Redesigning a minibinder against 7,8-dihydroneopterin aldolase

This site on 7,8-dihydroneopterin aldolase, from the Bacteroidota/Chlorobiota group, sets tyrosine rings and a leucine among polar and charged side chains. A binder has to cover the greasy surfaces while leaving the polar groups either paired or in water. The starting design is a helical minibinder of 78 residues.

Target sequence: MKEASLMRLSIKSAQFYSYHGVKQEEQTLGGKYEVDLDLYYDATQAIVNDDVKYALNYEEAFYCIEEVINSDEGYNLVETIANEILQMAMEKFSNLEKANVRVRKMSVPIRRVVDYIEAEQTLIRKK

Starting binder: HFSPEVEQAFKEIKGLPKEYLNLLNPDELEKMDKLREKLLEKVQDAKEEPNEERKIEKLEDIKEIIREAIEEQAEKNQ

A model of the two together, with the target as the first chain:
């Protein structure tokens, strides 16, 4: 019986300036955003073959973040941004078993109270 | 909820903050925070202005403030 083994590909602290939120000043002036993305996949074929074609492409993983965060439409909630990133990653990588994202809104209206607002979401592919 | 003319005025401001940020050196990033702080109340004041002509004038003032910051930073970088 083989043991289950998952490899984690991580993108940490991806930084963006973009236009999201419900307030007019957020939509007009924009703000700073930071994203962590963890992608869990079965890396057995990549390891056995030592071949990049079987690994998750981190540039394509970064594209999933960038396409959502830089969307022209913008989003009202950081929870929506988080969910959209995970959905795009799950569609992009069929061998992805689990993904976690943390989206940080660094430019918050009440800066003297908190440094940022963060939404974290995990998706697990149904078997 | 805004007229087309007011919506266009807001749209003309969009993008300018990011343009300014892209001109800043790494040791100057605090300038972006200071500019944004200066403009937060101005955007809120413009949003709440009931007179459409005055609202557009306030939005033009905001746009000019950012454009002047961009021009000053671009000249400094040369």

Every structure and every effect on binding here is computed, not measured. Each trial changes the best design so far, called the incumbent.

Trial 1 sets K18Y/K47R against the starting design, and the predicted advantage goes to the starting design by a wide margin. Binder Lys18, in helix 1, lies against target Tyr17 and hydrogen bonds to its backbone, while binder Lys47, in helix 2, meets target Gln24. The variant cannot be placed reliably, so contacts do not reveal which change is at fault.

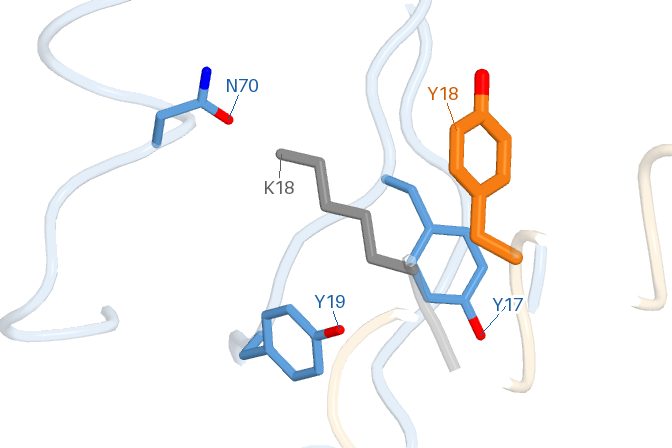
K18Y near target Tyr17 and Tyr19, with the old side chain gray, the new one orange and target residues blue. Only one of the repeated predictions is pictured each time, with dashes for its possible hydrogen bonds; only those that persist from model to model count as bonds in the text.

With R36H/I66P in trial 2, predicted binding weakens sharply, and no dependable complex emerges. Binder Arg36 normally hydrogen bonds to the backbone of target Gly30 and touches target Ser107, whereas binder Ile66 only grazes target Leu29. Histidine may lack the reach, and proline may disrupt helix 3.

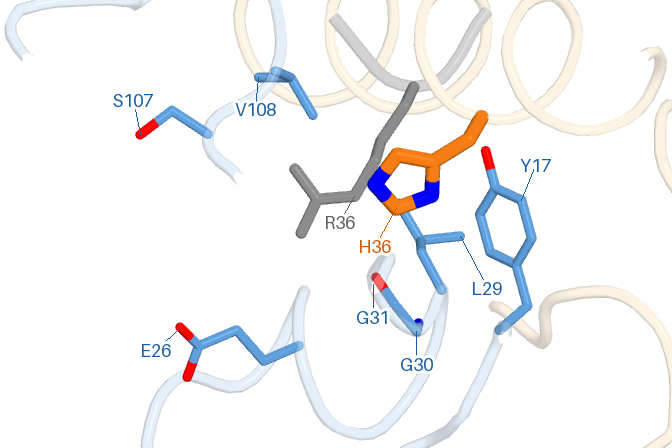
R36H near target Leu29, Gly30 and Ser107.

In trial 3, F10Y/L21I is predicted to weaken binding greatly. In the incumbent, Phe10 rests on target Gln24 and Thr28, and binder Leu21 on target Tyr17. An added hydroxyl or a shifted branch could spoil a close fit, but the variant's position is too uncertain to tell.

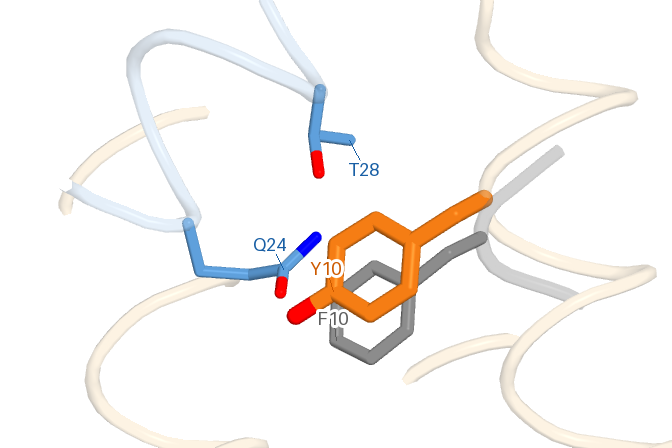
F10Y, overlaid on the earlier pose, near target Gln24 and Thr28.

Built into the incumbent in trial 4, F2R/K18E loosens modelled binding severely. Binder Glu18 still touches target Tyr17 but loses the backbone hydrogen bond, plausibly because a carboxylate cannot donate one as lysine does. Binder Arg2 also gives up phenylalanine's faint contact with target Gln24.

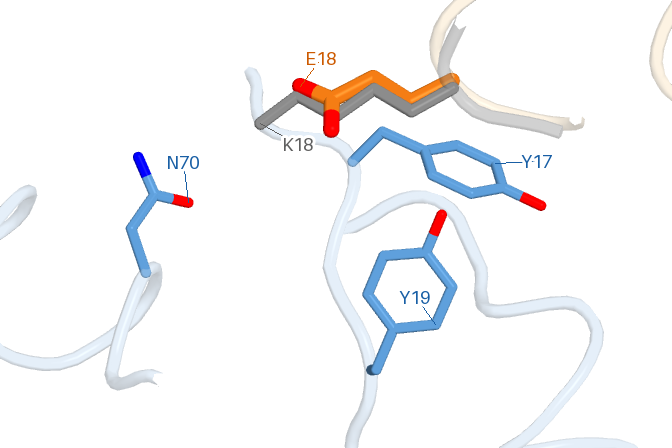
K18E near target Tyr17, Tyr19 and Asn70.

The binder bearing P17M/L29M, trial 5, far outperforms the incumbent in prediction, and both changes carry forward. Binder Pro17 touched target Tyr17 and Leu29; the longer, flexible methionine spans target Tyr19 and Leu29. Binder Phe2, Lys14 and Lys18 gain contacts with target Gln24, Thr28 and Tyr19, respectively. Binder Gly15 loses its backbone hydrogen bond to target Tyr19, and binder Val43 leaves target Gln24. Binder position 29 has no steady contact before or after, so a better seated helix 1 is a plausible explanation, though neither change is tested alone.

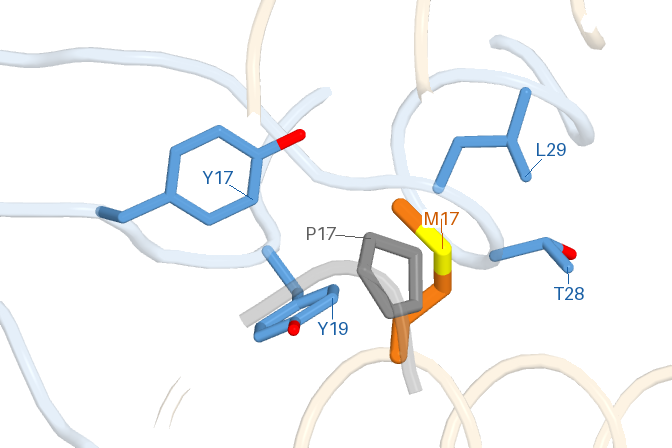
P17M near target Tyr17, Tyr19 and Leu29.

D33G/L40F, trial 6, is about neutral for predicted binding and is not kept. Glycine removes binder Asp33's salt bridge to target Lys32. Binder Phe40 retains leucine's contact with target Glu25 and adds target Leu29, which binder Arg36 releases. The gains and losses may cancel.

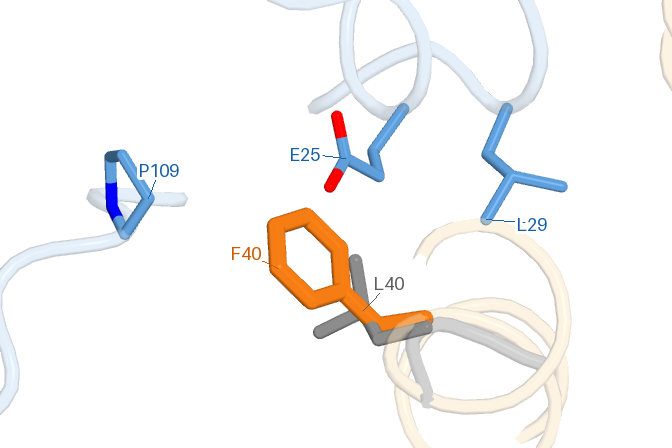
L40F near target Glu25, Leu29 and Pro109.

Trial 7 compares K14T/M17P with the incumbent, which holds a large computed advantage. The variant has no credible placement. Shortening binder Lys14 and Met17 probably strips packing from target Tyr19, Thr28 and Leu29. The starting design accommodates Pro17, so proline alone may not explain the lost pose.

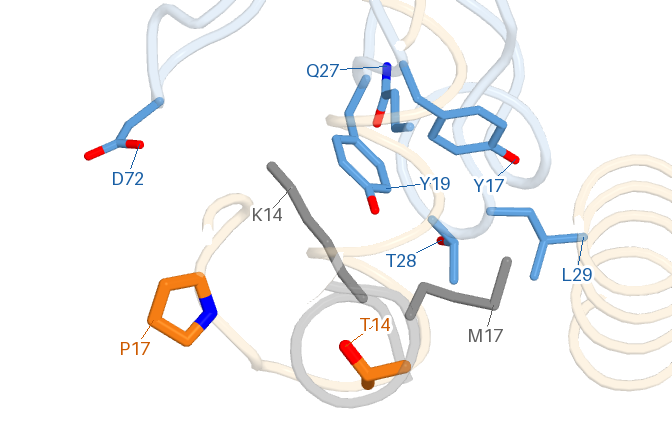
K14T/M17P, overlaid on the earlier pose, near target Tyr19, Thr28 and Leu29.

With K14D/E37K in trial 8, expected binding falls steeply. Binder Asp14 only brushes target Tyr19, Gln27 and Thr28, and binder Met17 loses target Tyr19. Aspartate may be too short to pack as lysine does, and it brings negative charge toward target Asp72. The charge reversal at binder position 37 also removes a salt bridge to target Arg111.

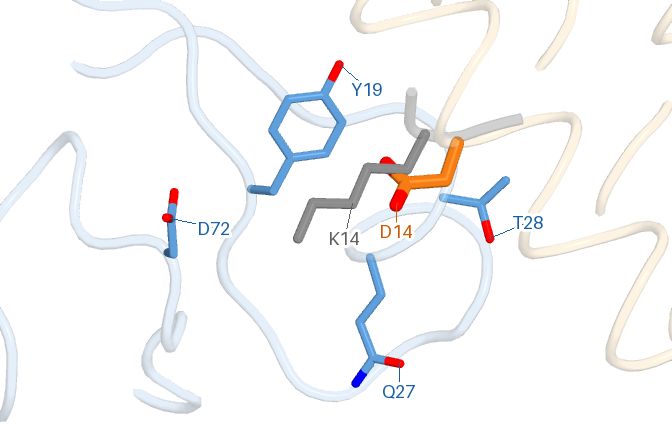
K14D near target Tyr19, Thr28 and Asp72.

In trial 9, K18H/L39Y is predicted to weaken binding markedly. The incumbent's Lys18 now lies against target Tyr19 and forms a salt bridge with target Asp72; histidine trades these for a backbone hydrogen bond to that tyrosine. Binder Tyr39 scarcely reaches target Leu29, where leucine packed. Either loss could matter.

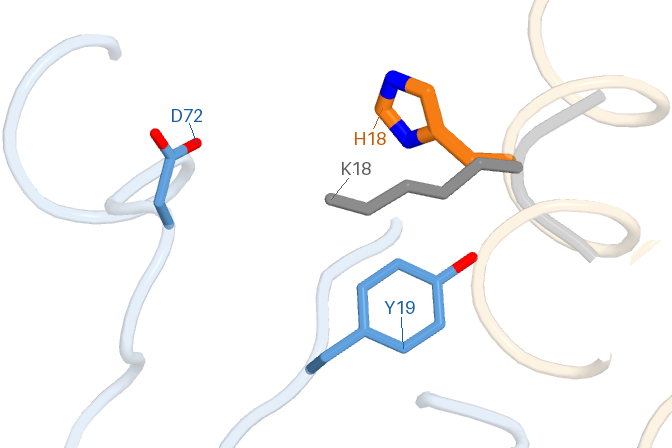
K18H near target Tyr19 and Asp72.

Introduced in trial 10, K14R/M17L loosens modelled binding relative to the incumbent. Binder Arg14 keeps target Tyr19 and hydrogen bonds to the backbone of target Asp72, but lets go of target Thr28. Binder Leu17 holds target Leu29 without reaching target Tyr19. The new bond apparently does not repay the lost packing.

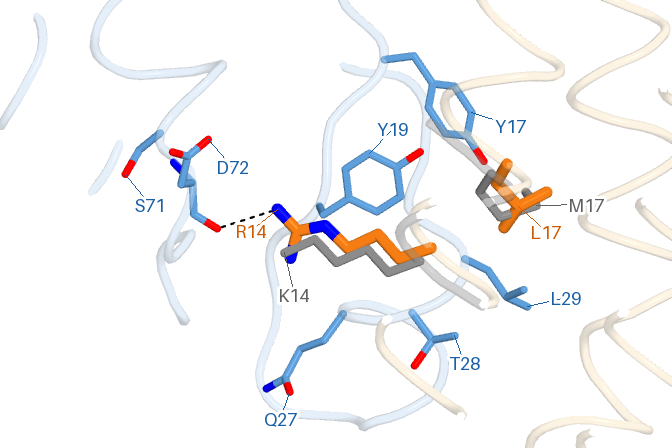
K14R/M17L near target Tyr19, Leu29 and Asp72.

The binder bearing K14L/M17W, trial 11, is computed to underperform the incumbent. Both positions keep their packing partners, and binder Trp17 adds hydrogen bonds to target Tyr17 and the backbone of target Leu29. In helix 2, however, binder Asp33 stops packing against target Lys32, and binder Arg36 and Val43 leave target Leu29. The bulky indole may push that helix away.

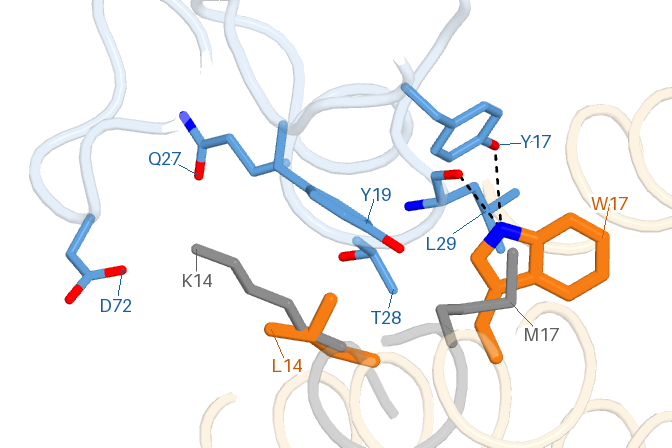
K14L/M17W near target Tyr17, Tyr19 and Leu29.

K14M/R36L, trial 12, is strongly unfavorable for predicted binding. Binder Met14 keeps lysine's partners. Binder Leu36 exchanges target Ser107 for target Tyr17 and Val108 and removes a positive charge close to target Arg111, while binder Ile13 loses target Thr28. Much of this looks harmless or helpful, so the contacts do not readily explain so large a drop.

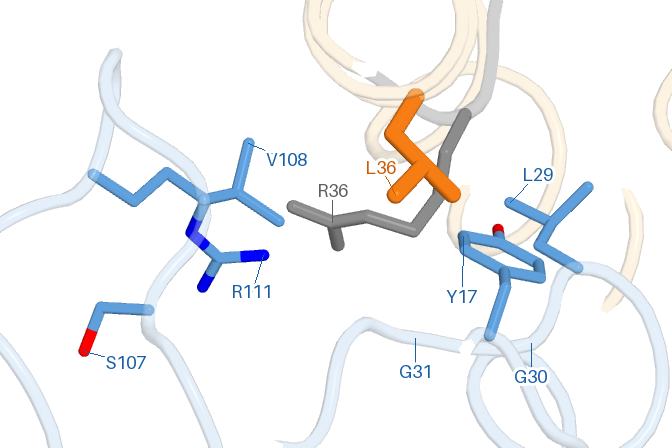
R36L near target Tyr17, Ser107, Val108 and Arg111.

Trial 13 pits I13G/M17S against the incumbent, and the prediction heavily favors the incumbent. The variant finds no convincing pose. Binder Ile13 covered target Thr28, and binder Met17 covered target Tyr19 and Leu29. The small replacements probably offer too little nonpolar surface, and glycine may also destabilize helix 1.

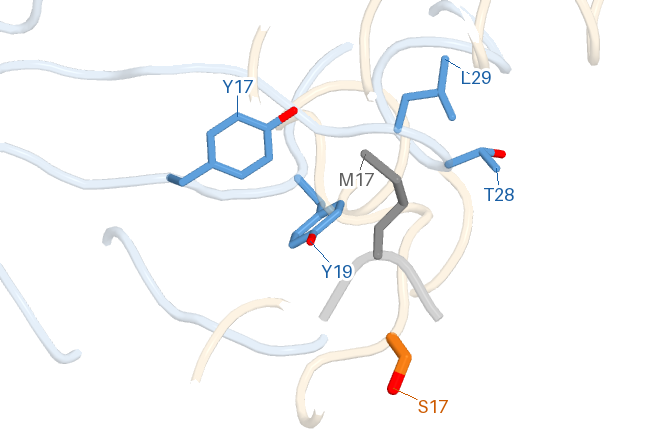
M17S, overlaid on the earlier pose, near target Tyr19 and Leu29.

With E37K/L39M in trial 14, predicted binding holds roughly steady, and the incumbent stays. Binder Met39 takes over leucine's contact with target Leu29, and binder Arg36 shifts from that residue to target Tyr17. The salt bridge to target Arg111 disappears again, which suggests that it is dispensable and that K14D is the costlier change in trial 8.

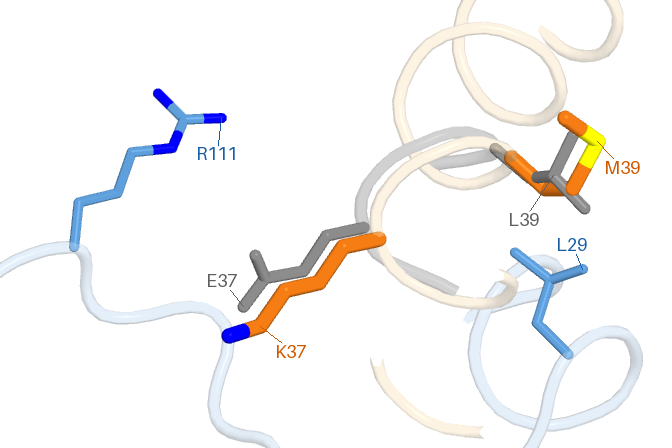
E37K/L39M near target Leu29 and Arg111.

In trial 15, L21Q/M32I is predicted to strengthen binding, and the variant becomes the incumbent. Both positions still lie against target Tyr17. Binder Gln21 also hydrogen bonds to that residue's backbone and to target Tyr19, which leucine's side chain cannot do, and binder Lys47 gains contact with target Gln24. Adding polar partners while preserving packing probably helps, although binder Ile32 may share the credit.

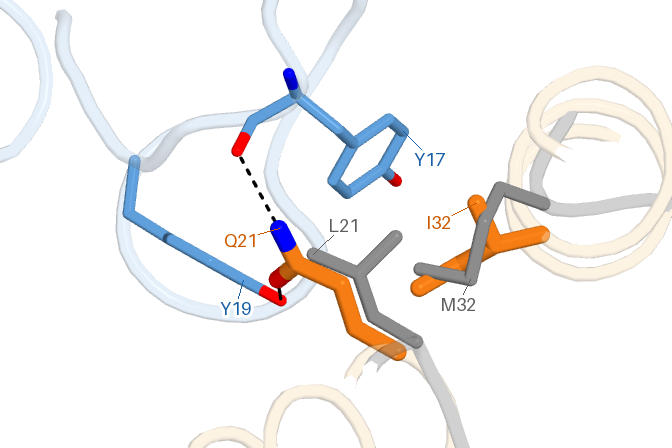
L21Q/M32I near target Tyr17 and Tyr19.

Engineered into this incumbent in trial 16, I13Y/M17F loosens expected binding drastically and leaves no trustworthy pose. Aromatic rings may be too bulky where binder Ile13 meets target Thr28 and binder Met17 fits against target Tyr19 and Leu29.

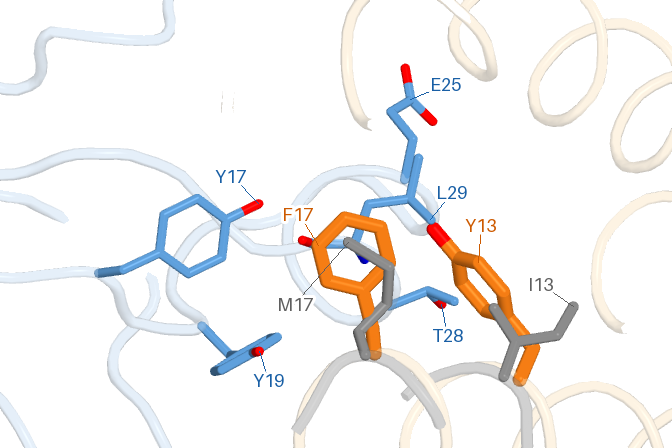
I13Y/M17F, overlaid on the earlier pose, near target Tyr19, Thr28 and Leu29.

The best design overall is the trial 15 variant, carrying P17M/L21Q/L29M/M32I. It is predicted to bind far better than the start, with a confidently modelled interface. In this complex, binder Met29 also lies across target Gln15, Phe16, Tyr17 and Lys32.

Final binder: HFSPEVEQAFKEIKGLMKEYQNLLNPDEMEKIDKLREKLLEKVQDAKEEPNEERKIEKLEDIKEIIREAIEEQAEKNQ

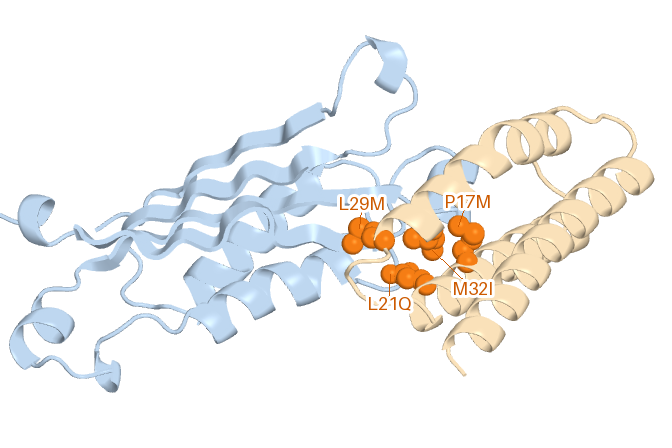
The whole final complex, with the target pale blue, the binder pale orange and side chains that differ from the start as orange spheres.

The predictions favor a binder that covers target Tyr17, Tyr19, Thr28 and Leu29, although paired changes make each positional preference an inference. On binder helix 1, they favor nonpolar Phe10 and Ile13 against target Thr28, a flexible methionine at 17, and a glutamine at 21 that both packs and hydrogen bonds. Lysines suit binder positions 14 and 18, where their long chains meet target Tyr19 and the latter pairs with target Asp72. On binder helix 2, the preferred design has nonpolar Met29 and Ile32 against target Tyr17, arginine at 36, and leucine at 39, where methionine also seems acceptable. Binder positions 33, 37 and 40 appear more forgiving.

The predictions argue against acidic residues at binder positions 14 and 18, very small or aromatic residues at 13 and 17, replacing Arg36 with histidine or leucine, and proline within helix 3. They favor new hydrogen bonds when the surrounding packing survives.